The target is topoisomerase II, represented by a sequence that may cover only one domain. Its binding site is a largely hydrophobic patch of helices and loops, bordered by strands.

Target sequence: MRILMPLVVLMSLLTNPARASDDGSAAQSVIRAQEQALARDDGPTAYAQAAPEIQALFPTVDVFMAMVRSGYPPIYRHRSFEFGPSQAADGTIAQRVHIVDAEGEAWEALYTLRTLPDGSLKITGCSLLKAGQSV

The binder is a 121-residue nanobody with this starting sequence: QVQLVESGGGVVQPGRSLRLSCAASGFTLSDFLMGWYRQAPGKQRELVASINDDGDNINYADSVKGRFTISRDNSKNTMYLQMNSLKPEDTAVYYCAKFSGEYTEDNLLYWGQGTQVTVSS

A model of the two together, with the target as the first chain:
């Protein structure tokens, strides 16, 4: 019965790849998916990237899209959208994005994300700051 | 300091009208997405109406479309909710909210303290 014990150990090692722990790449993929969905006015896809707490505040795709168009114009339409540094702690990821909006003004976005119990990563918030200005 | 003060609530009979006001201070109201939310007893807050910074994008909850109108007076830094044809289902505390889109803020929305609207005979 020696074969059963080594097989169980090997199966555990083979089934636990560390690839899913790449926090910065996963966060950027979620943000890029939403950014691309917004660019094509694909409200359902953009809405799907938002965490449940955001969806509760903006309870339909139409209201969510109106919020993005009105409150986040540089994210909705821009000339450039470049990922900056990311930081991860306690199941939360903060991802910076450098944005040049449609009028040529520079912005910095701070996205926050968390992993849901089902393992998916969702956006919990986004703050915009105009570059070079104090608020 | 950001401050939002709601007023104009009260007790009214079904079919009557009320006008709510939200006086803003510490910021220019027309620079931000603004909204009205309501919370009935035992329920979560729900969006009622929103108006964007330019005033050209206005949204309503389906339950209030055609009865409620959001507006603002920028010279008074005040947002309004005209509520016509009120129903018992409109009974709630009404909150005005400022959407946060700035890096220095921790919450998506800033809230007022609320004003009670009760629709009953």
């Amino acid at each position: 019965m020696r074969i059963l014990m080594p097989l169980v150990v090997l199966m555990s090692l083979l089934t636990n790849p560390a690839r899913a722990s790449d926090d910065g790449s996963a966060a950027q993929s979620v943000i890029r998916a939403q950014e691309q969905a917004l660019a094509r006015d694909d409200g359902p896809t953009a809405y799907a990237q938002a965490a449940p707490e955001i969806q509760a505040l903006f309870p339909t795709v139409d209201v969510f899209m109106a919020m993005v168009r009105s409150g986040y114009p540089p994210i909705y339409r821009h000339r450039s959208f470049e990922f900056g540094p990311s930081q991860a702690a306690d199941g939360t990821i903060a991802q910076r994005v450098h944005i040049v909006d449609a009028e040529g003004e520079a912005w910095e976005a701070l996205y926050t994300l968390r992993t849901l119990p089902d393992g998916s990563l969702k956006i919990t918030g986004c703050s915009l700051l105009k570059a070079g200005q104090s608020v | 300091q950001v401050q939002l003060v709601e007023s104009g609530g009260g007790v009214v009979q079904p079919g009557r009208s009320l006008r709510l006001s939200c006086a803003a201070s510490g910021f220019t109201l027309s620079d931000f997405l603004m909204g009205w939310y309501r919370q009935a007893p035992g329920k979560q807050r729900e969006l009622v109406a929103s108006i964007n910074d330019d005033g050209d994008n206005i949204n309503y909850a389906d339950s209030v479309k055609g009865r409620f109108t959001i507006s603002r007076d920028n010279s008074k830094n005040t947002m309004y909710l005209q509520m016509n044809s009120l129903k018992p289902e409109d009974t709630a505390v009404y909150y005005c909210a400022k959407f946060s889109g700035e890096y220095t803020e921790d919450n998506l929305l800033y809230w007022g303290q609320g004003t009670q609207v009760t629709v009953s005979s």

Numbering is sequential along each chain and follows no antibody scheme. Initially, binder Phe99 in CDR3, the third complementarity-determining region, lies against target Phe58, Met67, Gly71 and Tyr72, while Leu33 in CDR1 meets target Met67. From the binder's framework, Leu47 covers target Pro59 and Val63, and Tyr37 hydrogen-bonds to the backbone of target Leu57. All structures and binding effects here are computed, not measured.

## Trial 1: F99Y and T104D

The F99Y/T104D variant is predicted to bind about as strongly as the start, which is retained. In a shifted pose, binder Tyr99 gains a hydrogen bond to target Tyr72 but loses Phe58, possibly an even exchange. Binder position 104, also in CDR3, remains without a steady partner.

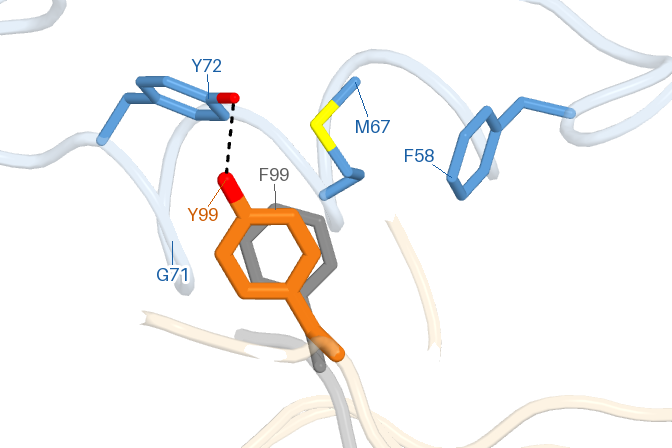
F99Y beside target Phe58, Met67, Gly71 and Tyr72, with the old side chain gray, the new orange and target residues blue. Dashes in these pictures mark polar contacts in a single prediction; the discussion ignores those that don't recur across predictions.

## Trial 2: N57R and G101Q

Against the target, the N57R/G101Q form is predicted to perform worse than the start. Neither binder Asn57 in CDR2 nor Gly101 in CDR3 has a steady contact to lose, and the variant cannot be placed reliably, so the cause is unclear.

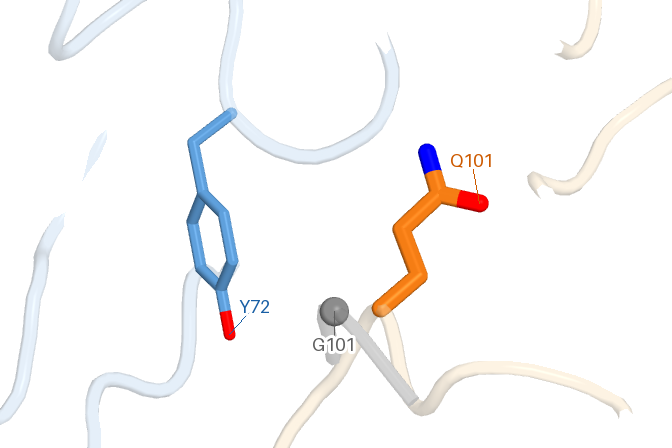
G101Q near target Tyr72, with the variant laid onto the earlier pose.

## Trial 3: G101L

Due to G101L, the modelled interaction is undermined relative to the start, and no dependable pose emerges. Leucine adds bulk where the binder's glycine has no side chain, which may disturb CDR3.

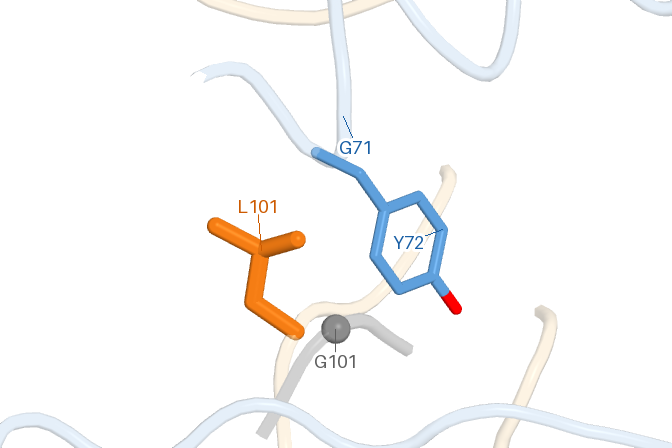
G101L near target Gly71 and Tyr72.

## Trial 4: L109Y

The starting binder is altered by L109Y, and its predicted grip loosens. Binder Leu109 in CDR3 only grazes target Leu57. Tyrosine's hydroxyl may suit that nonpolar neighbor poorly, although the variant's placement is too uncertain to tell.

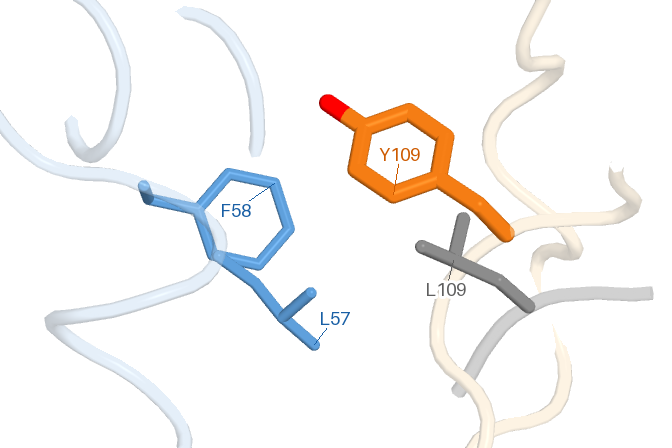
L109Y near target Leu57 and Phe58.

## Trial 5: G101I

The G101I variant seems, by prediction, to bind less strongly than the start, and its pose is unresolved. Together with glutamine and leucine, isoleucine suggests that long or branched side chains fit badly at binder position 101.

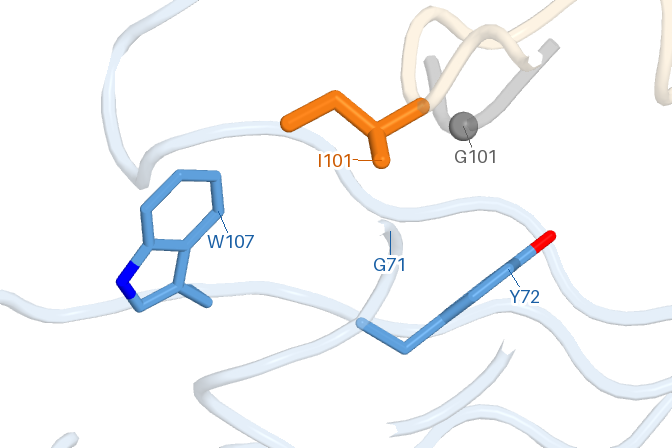
G101I near target Gly71, Tyr72 and Trp107.

## Trial 6: N52L and T104I

The N52L/T104I form is expected to perform on a par with the start, and neither replacement is kept. In CDR2, binder Leu52 reaches target Ser70, whereas asparagine has no steady partner, but no net benefit follows. Binder Ile104, like threonine, stays unengaged.

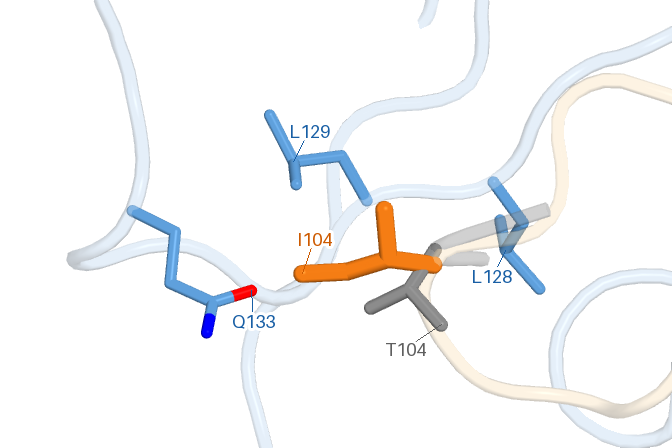
T104I near target Leu128, Leu129 and Gln133, with the old binder laid onto the new pose.

## Trial 7: T104Y

Due to T104Y, the predicted interaction is greatly reinforced, making this the best design so far. Binder Tyr104 rests against target Gln133, plausibly because its ring reaches farther than threonine can. Elsewhere, binder Leu33 gains a backbone hydrogen bond to target Ser70.

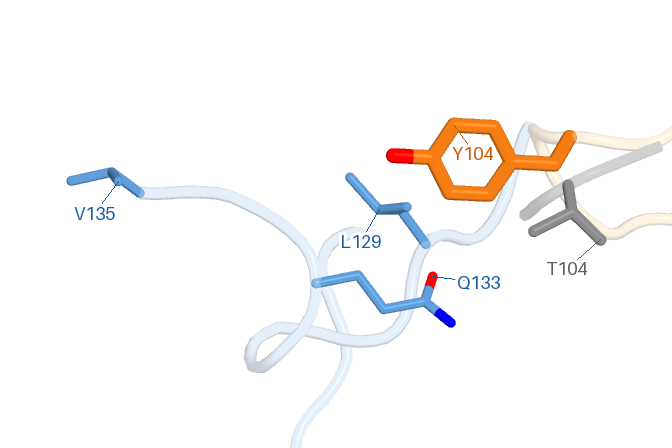
T104Y near target Leu129, Gln133 and Val135.

## Trial 8: F99H

The T104Y binder is altered by F99H, and its modelled grip loosens sharply. The contacts of binder Phe99 with target Phe58, Met67, Gly71 and Tyr72 give way to an uncertain pose. Histidine, smaller than phenylalanine or tyrosine and with a polar ring, probably suits this hydrophobic cluster poorly.

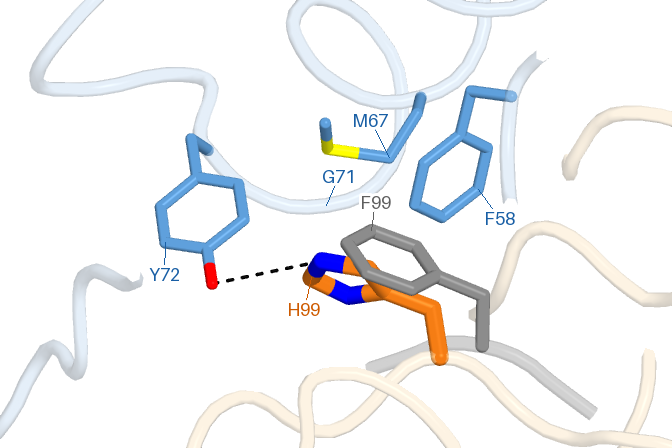
F99H beside target Phe58, Met67, Gly71 and Tyr72.

## Trial 9: L33H and L109Y

The L33H/L109Y variant is predicted to bind far less strongly than the T104Y design. Beforehand, binder Leu33 contacts target Ala66 and Met67 and bonds to Ser70, while binder Leu109 meets target Leu57. Afterward, no pose is trustworthy. Both replacements add polarity at nonpolar contacts, but their effects cannot be separated.

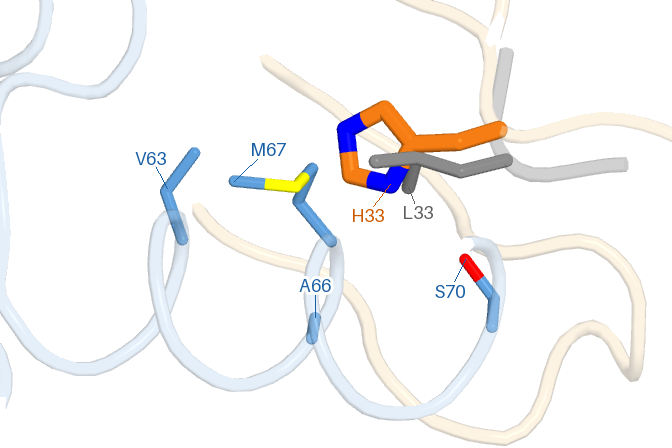
L33H near target Val63, Ala66, Met67 and Ser70.

## Trial 10: Y104F

Against the target, the Y104F form is computed to perform worse than the T104Y design. The pose shifts, and the binder's ring leaves target Gln133 for Ile54, Tyr72, Gly125 and Cys126. Losing the hydroxyl may favor this more hydrophobic location without improving the overall fit.

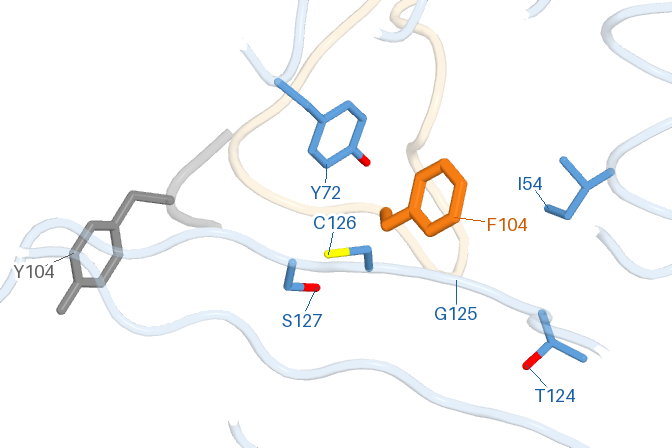
Y104F near target Ile54, Tyr72, Gly125 and Cys126, with the old binder laid onto the new pose.

## Trial 11: S50Q and G101P

With S50Q and G101P together, the modelled interaction is reinforced, and both join T104Y in the best design so far. Binder Gln50 in CDR2 lies against target Val63, which the shorter serine only brushes. Binder Pro101 keeps glycine's backbone hydrogen bond to the backbone of target Leu128 and adds contact with Tyr72. Its compact ring may also stiffen CDR3.

As the pose shifts, target Ser70 gains packing from binder Leu33 and a hydrogen bond from binder Asp53, and binder Trp111 reaches target Leu57. Binder Tyr103 loses its backbone bond to target Leu128. Neither replacement can be credited alone.

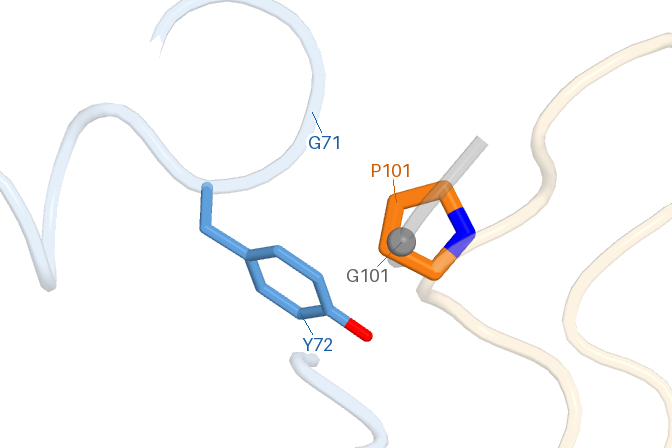
G101P near target Gly71 and Tyr72.

## Trial 12: L109F

The binder is altered by L109F, and its predicted grip stays about as it was, so leucine is retained. Either side chain contacts target Leu57 and Phe58, suggesting room for a nonpolar ring, although binder Trp111 loses its contact with target Leu57.

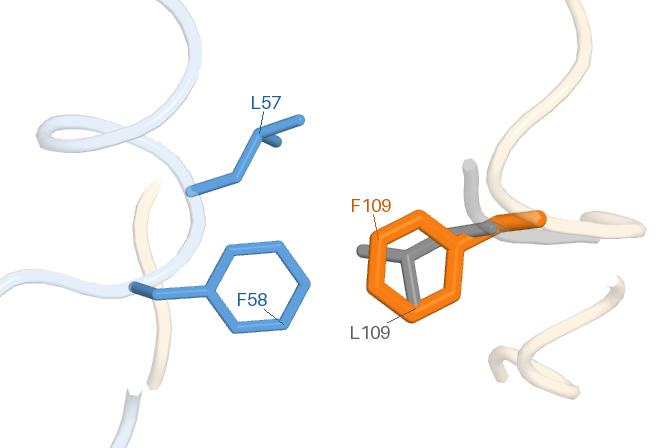
L109F beside target Leu57 and Phe58.

## Trial 13: F32H and N52S

The F32H/N52S variant is expected to bind less strongly than the best design so far. Binder position 32 in CDR1 skims target Ser70 with either ring, while shortening binder Asn52 removes a faint contact with the same serine. These small differences do not clearly explain the decline.

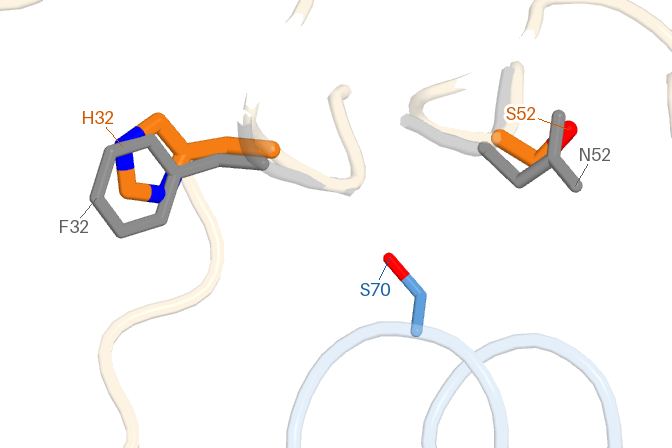
F32H and N52S near target Ser70.

## Trial 14: T28S and Q50S

The T28S/Q50S form is predicted to perform far worse than the best design so far. Binder position 28 in CDR1 remains unengaged, while Ser50 scarcely reaches target Val63. Target Ser70 loses its packing with binder Leu33 and its bond to Asp53, and binder Phe99 loses target Gly71.

New contacts, from binder Leu33 to target Ala66 and binder Leu108 to target Tyr72, apparently do not compensate. Losing glutamine is the likelier cause, though it is not isolated.

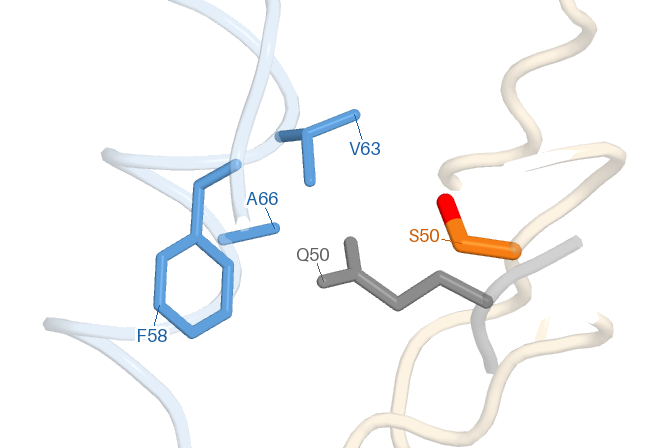
Q50S near target Phe58, Val63 and Ala66.

## Trial 15: P101G and Y104V

Due to P101G and Y104V, the computed interaction is severely undermined relative to the best design so far. Binder Gly101 loses proline's packing against target Tyr72 and backbone bond to Leu128, merely brushing Gly71 and Leu128. Binder Val104 loses tyrosine's marginal contacts with target Leu110 and Ser127. A more flexible loop and a shorter reach may both contribute.

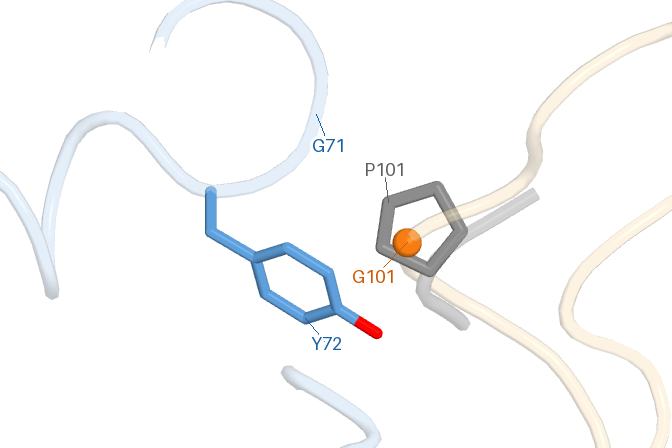
P101G near target Gly71 and Tyr72.

## Trial 16: N52L

The best design so far is altered by N52L, and its predicted grip becomes much looser. Binder position 52 trades a light touch on target Ser70 for packing against Ala66, and binder Asp53 loses its hydrogen bond to target Ser70. The start has no such bond to lose, which may explain why N52L is tolerated alongside T104I in trial 6.

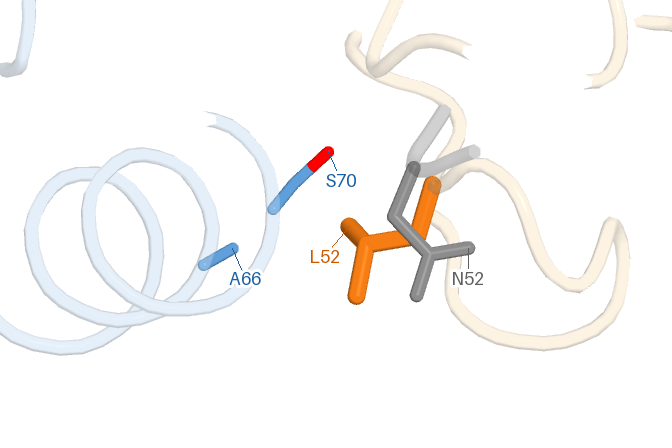
N52L near target Ala66 and Ser70.

## Trial 17: Y104F

In this background, the Y104F variant is predicted to bind about as strongly as the best design so far, and tyrosine stays. Binder Tyr104 now only grazes target Leu110 and Ser127, and Phe104 has no steady partner. The hydroxyl seems to matter less than in trial 10, perhaps because the pose has changed.

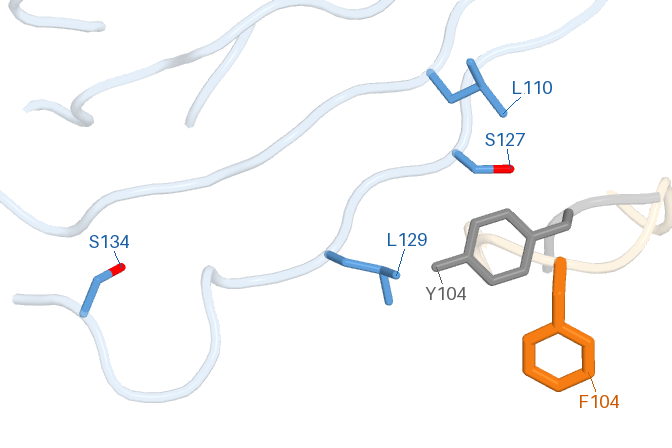
Y104F near target Leu110, Ser127, Leu129 and Ser134.

## What the predictions favor

The best design overall carries S50Q, G101P and T104Y. Its predicted binding is far better than that of the start, with moderate confidence in the modelled interface.

Final sequence: QVQLVESGGGVVQPGRSLRLSCAASGFTLSDFLMGWYRQAPGKQRELVAQINDDGDNINYADSVKGRFTISRDNSKNTMYLQMNSLKPEDTAVYYCAKFSPEYYEDNLLYWGQGTQVTVSS

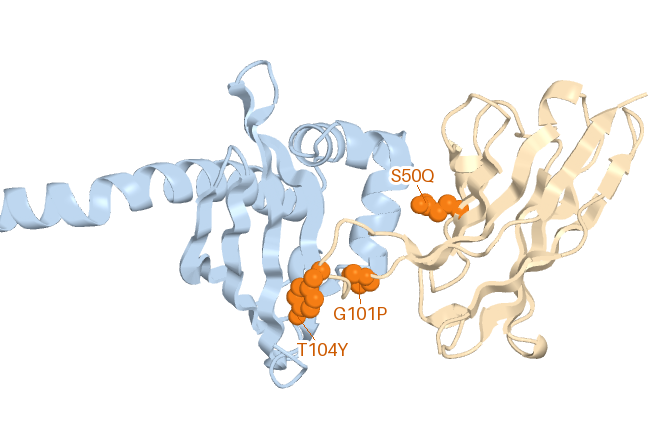
The final complex, with the target pale blue, the binder pale orange and side chains that differ from the start as orange spheres.

The predictions favor a hydrophobic center, with binder Phe99 against target Phe58, Met67, Gly71 and Tyr72, binder Leu33 on target Met67, and binder Leu47 on target Pro59 and Val63. Target Leu57 is met by binder Tyr37, Trp111 and Leu109, the last of which can also be phenylalanine.

Around this center, they favor binder Gln50, long enough to reach target Val63, together with a compact Pro101 whose backbone pairs with target Leu128. Target Ser70 takes hydrogen bonds from binder Asp53 and the Leu33 backbone, an arrangement best kept with asparagine at binder position 52. Binder position 104 does best with an aromatic ring, and tyrosine serves in both backgrounds where it is compared with phenylalanine.

In the backgrounds tried, the predictions disfavor histidine at binder position 99, long or branched side chains at 101, tyrosine at 109, and leucine at 52 once the Asp53 bond is present. An added hydrophobic contact is not enough in itself, particularly when it costs a neighboring hydrogen bond.